Sequence changes in a nanobody against a Collinsella helix-turn-helix domain protein

The target was a helix-turn-helix domain protein from Collinsella: METTLYIDVCQRLGNTVRCWRVDNGFNKIDFCLMARISRPLLDKIESGQANVTISTLARLAEAMDMDVPDLFL

The starting binder was a nanobody (VHH), numbered sequentially along its chain: QVQLQESGGGLVQAGGSLRLSCAASGTDEEMDVMGWYRQAPGKERELVAGIDDDGSTSYADSVKSRFTISRDNAKNTVYLQMNSLKPEDTAVYYCAAIAADPFSDFYWGQGTQVTVSS

Predicted starting complex, target first:
């Protein structure tokens, strides 16, 4: 059973990624290529269920032109 | 260790066709998402087309209906059929692939030149 904080953090990341992707007009294939992540990983992130590596956070932040903390607002 | 090798580029007259190929070698794993980018001189690199492992595709608006992306999963190969080529399609075309493994490794080809003359 994961902690409440863990669940909240994963959901914040997922919401930020999904909202940014949709707002900027990217489908999942295009976003995967831009952010250099696989489709299964993107699906898991956007559903709020992914425990990601620091490397993945850096790829997302760079692709979305954000700082890493901004991914969790 | 994993290598992407593009082929099929060249010089072609406007209205002509080319078929690009890109094979991934040096791995037993299937690629997840594969795609093609292009970069013309003085321009930013742009995504041209993408395809995932179940065959779903995406295309840039500038190439819709003229270009077709496809893949052969048994060969870890992606293709780009380019029809009705225009001078503005002139660019270096790059293959990209994301491995299906849990680390989502990303691979980039060295590029192949496509030149469309009027």

All structures and binding outcomes described here were computed, and none was measured.

1. The first trial paired I98→Y with S104→I in the binder's CDR3 and gave a predicted loss against the starting design, which remained the baseline. I98 had rested against target C32, L33, R36, I37 and S38, while S104 hydrogen-bonded to S38. The variant could not be placed reliably on the target. Crowding by tyrosine and removal of the serine hydroxyl were both plausible causes.

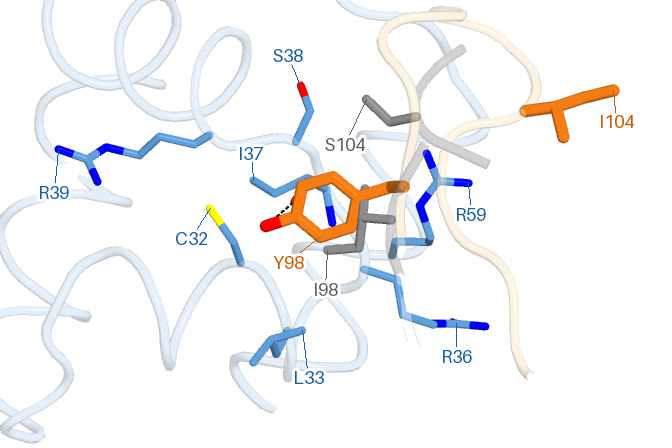
I98→Y and S104→I near target L33, I37 and S38, with old side chains gray, new ones orange and target residues blue. Each close-up shows one of several predicted models, with close polar atoms joined by dashes; the discussion ignores those that don't recur across predictions.

2. With V33→K and G35→P in CDR1, predicted affinity fell. V33 had packed against target C32 and L33, and G35 had grazed L33. No dependable binding geometry emerged. Lysine may have brought charge into a nonpolar contact, or proline may have distorted the backbone.

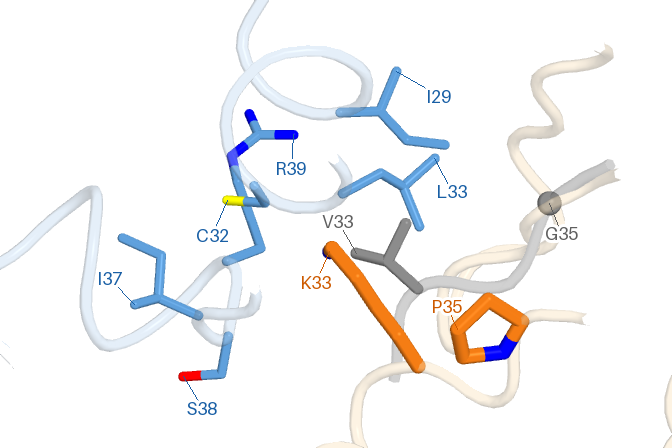
V33→K and G35→P beside target I29, C32 and L33.

3. Combining D32→Q in CDR1 with S104→P in CDR3 produced a predicted loss. D32 had hydrogen-bonded to the backbone of target R39, and S104 had used its own backbone to bond to target R59. The new arrangement was uncertain, but a longer, neutral glutamine or a rigid proline could have disturbed these bonds.

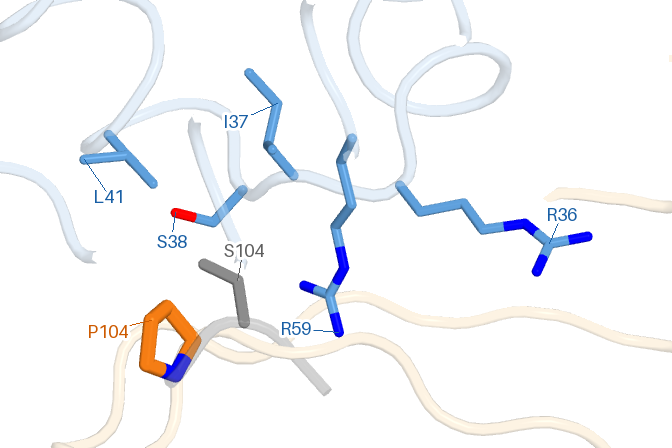
S104→P near target I37, S38 and R59.

4. The single change I98→V in CDR3 brought a predicted gain and entered the baseline. Valine, one carbon smaller, kept contact with target R36, I37 and S38 but no longer reached C32 or L33. Since contact was only lost, the benefit may have come from an easier fit in a tight space.

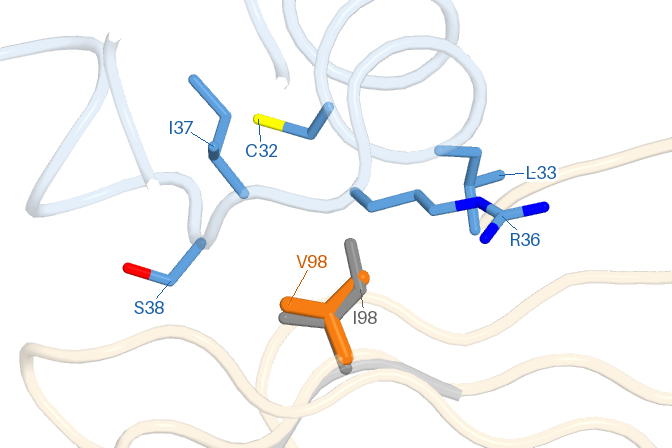
I98→V among target C32, L33, R36, I37 and S38.

5. When G50→N and D52→S were made in CDR2, predicted affinity fell sharply. G50 had lain just within reach of target I29 and L33, while D52 leaned on I29 and formed a salt bridge with target R39. The variant had no reliable placement. Serine could not supply that charge pairing, and asparagine may have needed more room than was available.

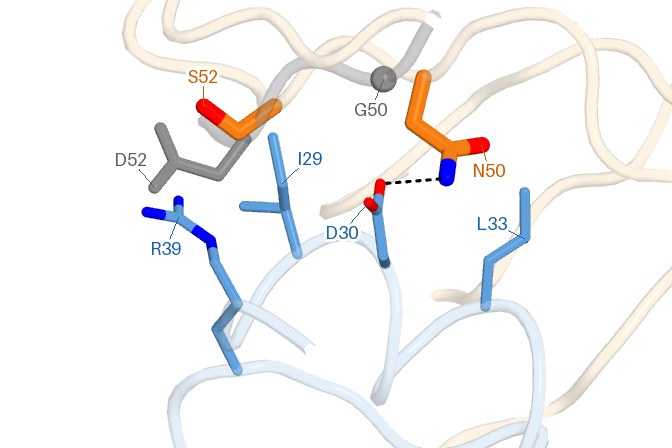
G50→N and D52→S near target I29, L33 and R39.

6. D52→Y in CDR2 and F106→M in CDR3 together caused a large predicted loss. They removed the carboxylate facing target R39 and the aromatic ring lying against target R36, and the new contacts could not be established. This second loss involving D52 suggested that its salt bridge mattered, although neither trial isolated it.

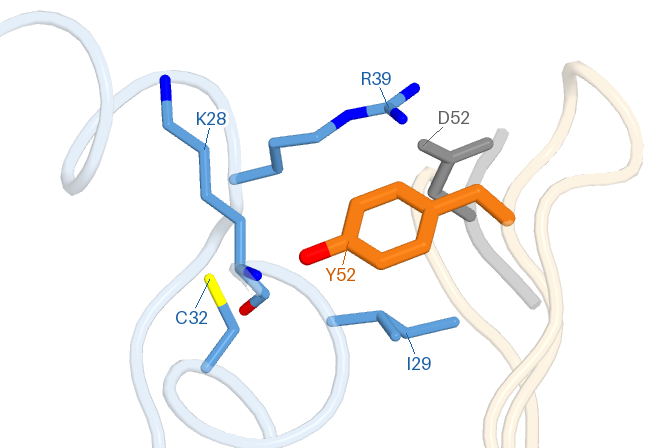
D52→Y beside target K28, I29, C32 and R39.

7. After F103→G and S104→Q in CDR3, predicted affinity rose, and both changes were kept. Glycine gave up F103's contact with target T53 and its backbone bond to R59. Q104 preserved serine's bonds to target R59 and the S38 backbone, added one to the S38 side chain, and packed against S38 and L41 instead of I37. Elsewhere, binder D101 bonded to S38, and V33 replaced D32 in packing against target R39. Glutamine's longer polar reach offered one explanation, though glycine may also have let the loop settle differently.

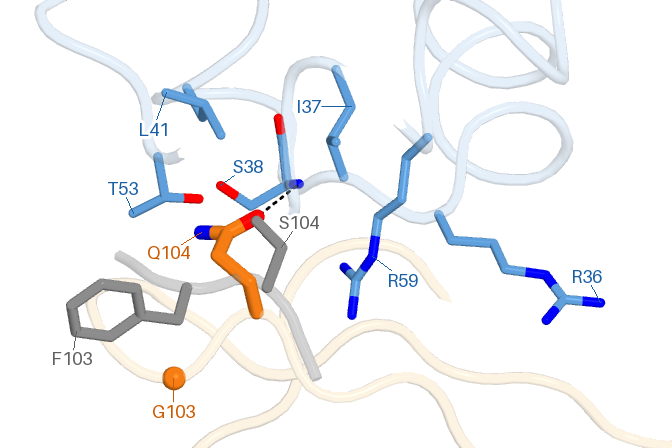
S104→Q and F103→G near target S38, L41, T53 and R59.

8. A99→L and A100→D, also in CDR3, yielded a predicted gain and joined the baseline. Position 99 only brushed target S38 with either side chain. Whereas A100 had made no persistent contact, D100 hydrogen-bonded to S38 and packed against it and target P40. Framework Y37 gained a bond to the target L33 backbone, while the recent V33 and D101 contacts disappeared. The contacts pointed to aspartate, a good acceptor for a serine hydroxyl, without excluding a contribution from leucine.

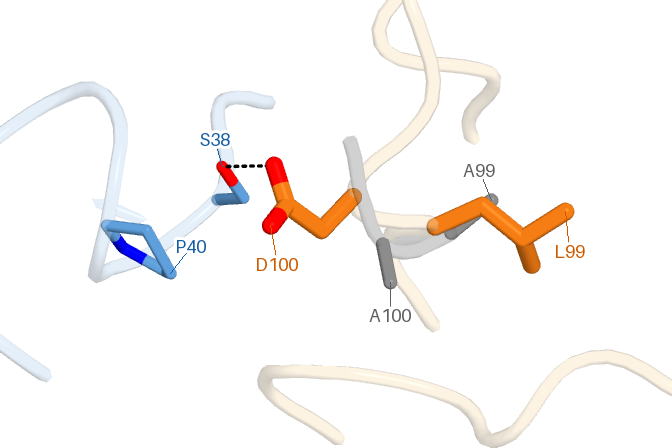
A100→D and A99→L beside target S38 and P40.

9. Pairing S56→D in CDR2 with D100→S in CDR3 lowered predicted affinity, so the baseline stood. Position 56 stayed in marginal contact with target I29, but S100 lost the hold on target S38 and P40. The binder's Y37 bond also lapsed, although V33 regained contact with target R39. Serine was perhaps too short to replace aspartate.

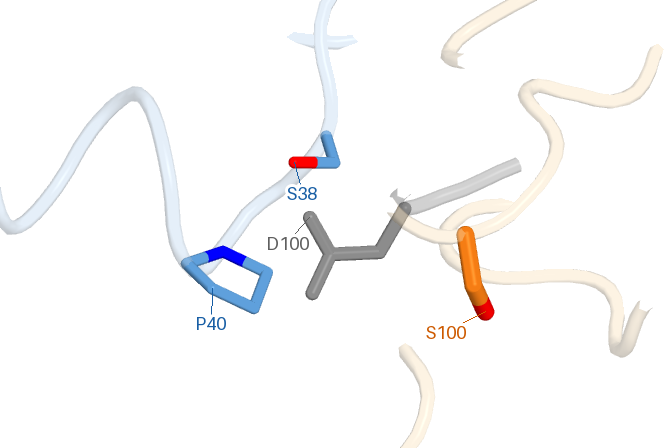
D100→S beside target S38 and P40.

10. E30→I in CDR1 and S56→G in CDR2 gave a predicted gain, and both were carried forward. Binder position 30 had no lasting target contact before or after, and position 56 still only skimmed target I29. The contacts did not explain the gain.

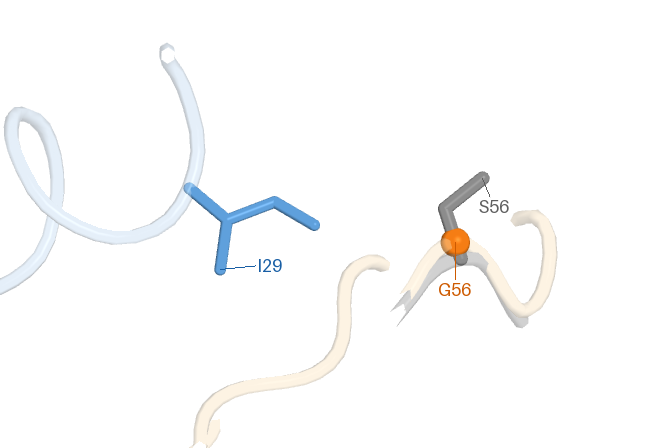
S56→G next to target I29.

11. With D54→G and G56→D in CDR2, predicted affinity was essentially unchanged, and the baseline was retained. Neither residue at position 54 engaged the target consistently, and D56 grazed target I29 as glycine had. Moving a negative charge along this edge appeared to matter little.

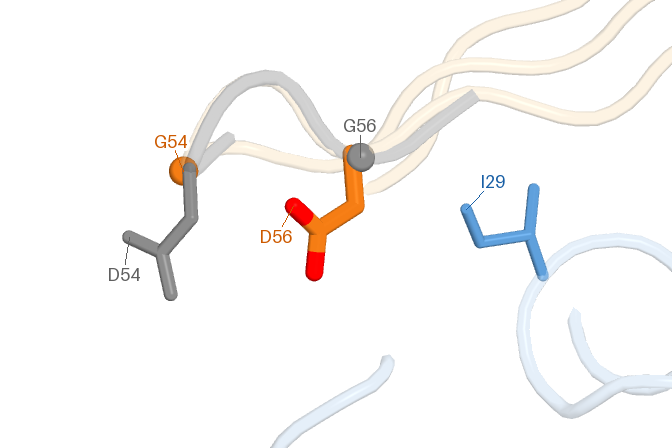
G56→D and D54→G near target I29.

12. G56→D alone left predicted affinity about level and was not adopted. Contact with target I29 remained slight. This tolerance of aspartate suggested that the loss in trial 9 owed more to D100→S, although the baselines differed.

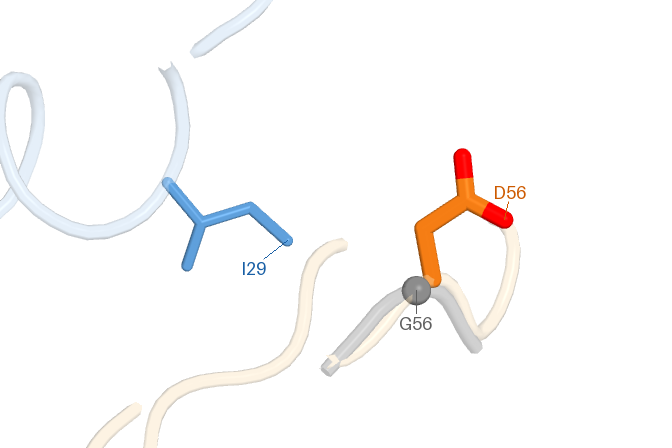
G56→D next to target I29.

13. The CDR1 changes V33→F and G35→V led to a large predicted loss. Both enlarged residues facing the target's C32 and L33 patch, and no trustworthy complex was obtained. Together with trial 2, this suggested limited room there, even for hydrophobic side chains.

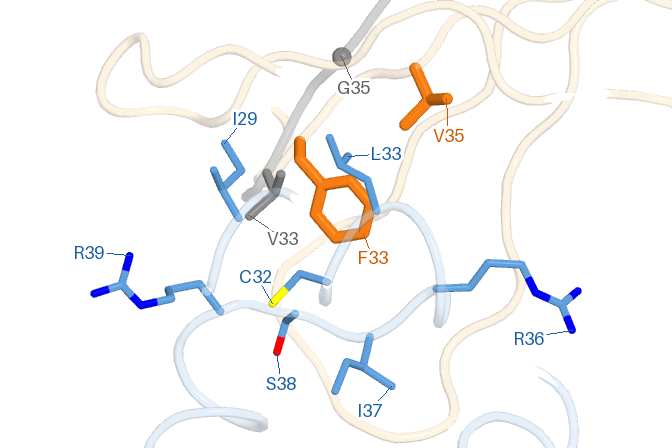
V33→F and G35→V near target C32, L33 and R39.

14. On introducing D32→Y and G35→I in CDR1, predicted affinity fell steeply. D32 had touched target S38 and bonded to the R39 backbone, while G35 sat close to target L33. The variant's position was unresolved. Loss of the compact acceptor or added bulk at position 35 could each have been responsible.

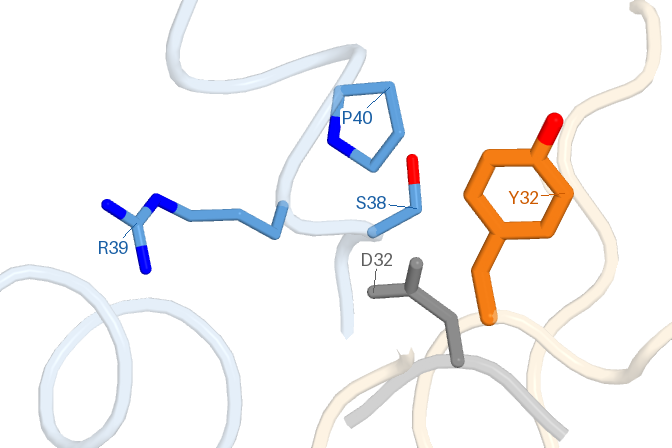
D32→Y beside target S38, R39 and P40.

15. I51→W and S58→R in CDR2 resulted in a large predicted loss. I51 had scarcely met target I29, whereas S58 packed against it and hydrogen-bonded to target N27 and D30. The new contacts were uncertain. Arginine may have been too long for this site despite the nearby acid, or tryptophan may have displaced the loop.

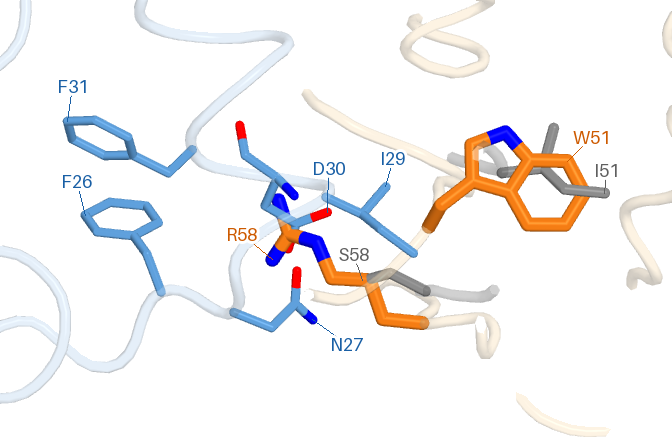
S58→R and I51→W, overlaid on the baseline's pose, near target N27, I29 and D30.

16. With G50→L in CDR2 and D100→N in CDR3, predicted affinity fell markedly. G50 had lain beside target I29 and L33, and D100 had bonded to target S38. No convincing binding mode was found. As in trial 5, a side chain at position 50 may have crowded the target, though removing the charge at position 100 could also have contributed.

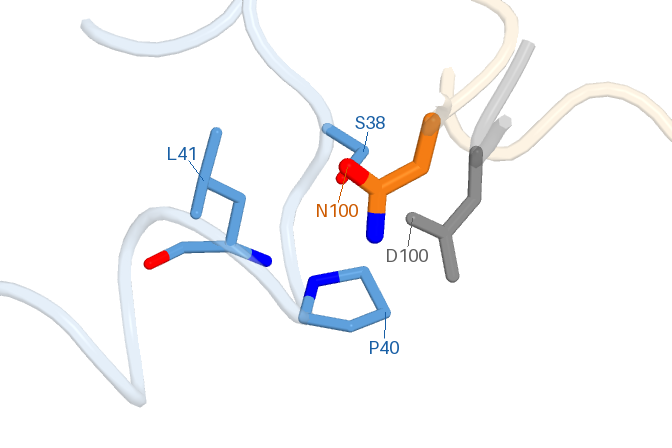
D100→N, overlaid on the baseline's pose, near target S38, P40 and L41.

The best design was the baseline set in trial 10, a large predicted gain over the start with a confidently modelled interface. It carried E30→I, S56→G, I98→V, A99→L, A100→D, F103→G and S104→Q.

Its sequence was: QVQLQESGGGLVQAGGSLRLSCAASGTDEIMDVMGWYRQAPGKERELVAGIDDDGGTSYADSVKSRFTISRDNAKNTVYLQMNSLKPEDTAVYYCAAVLDDPGQDFYWGQGTQVTVSS

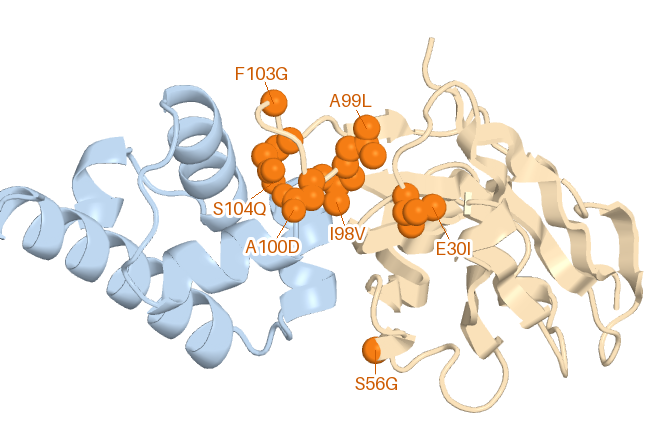
The final complex, with the target pale blue, the binder pale orange and side chains that differ from the start as orange spheres.

Overall, the predictions favored a binder that surrounded the target's loop residue S38 with polar partners. D100 and Q104 hydrogen-bonded to it while reaching target P40 and L41, respectively, and D32 bonded to the adjacent R39 backbone. They also favored keeping acidic D52 opposite target R39 and the small hydroxyl of S58 beside target N27 and D30.

For packing, the predictions favored compact hydrophobic side chains at binder positions 33 and 98, with V33 against target C32 and L33 and V98 against I37 and S38. Framework L47 covered target D30 and L33, and aromatic F106 lay against R36. Binder positions 54 and 56 appeared permissive.

The predictions argued against enlarging the binder's G35 or G50, adding bulk at positions 33, 58 or 98, placing isoleucine or proline at 104, and replacing D32, D52 or D100. These cautions came from paired changes and so remained inferences; I98→V was the only predicted gain traced to a single change.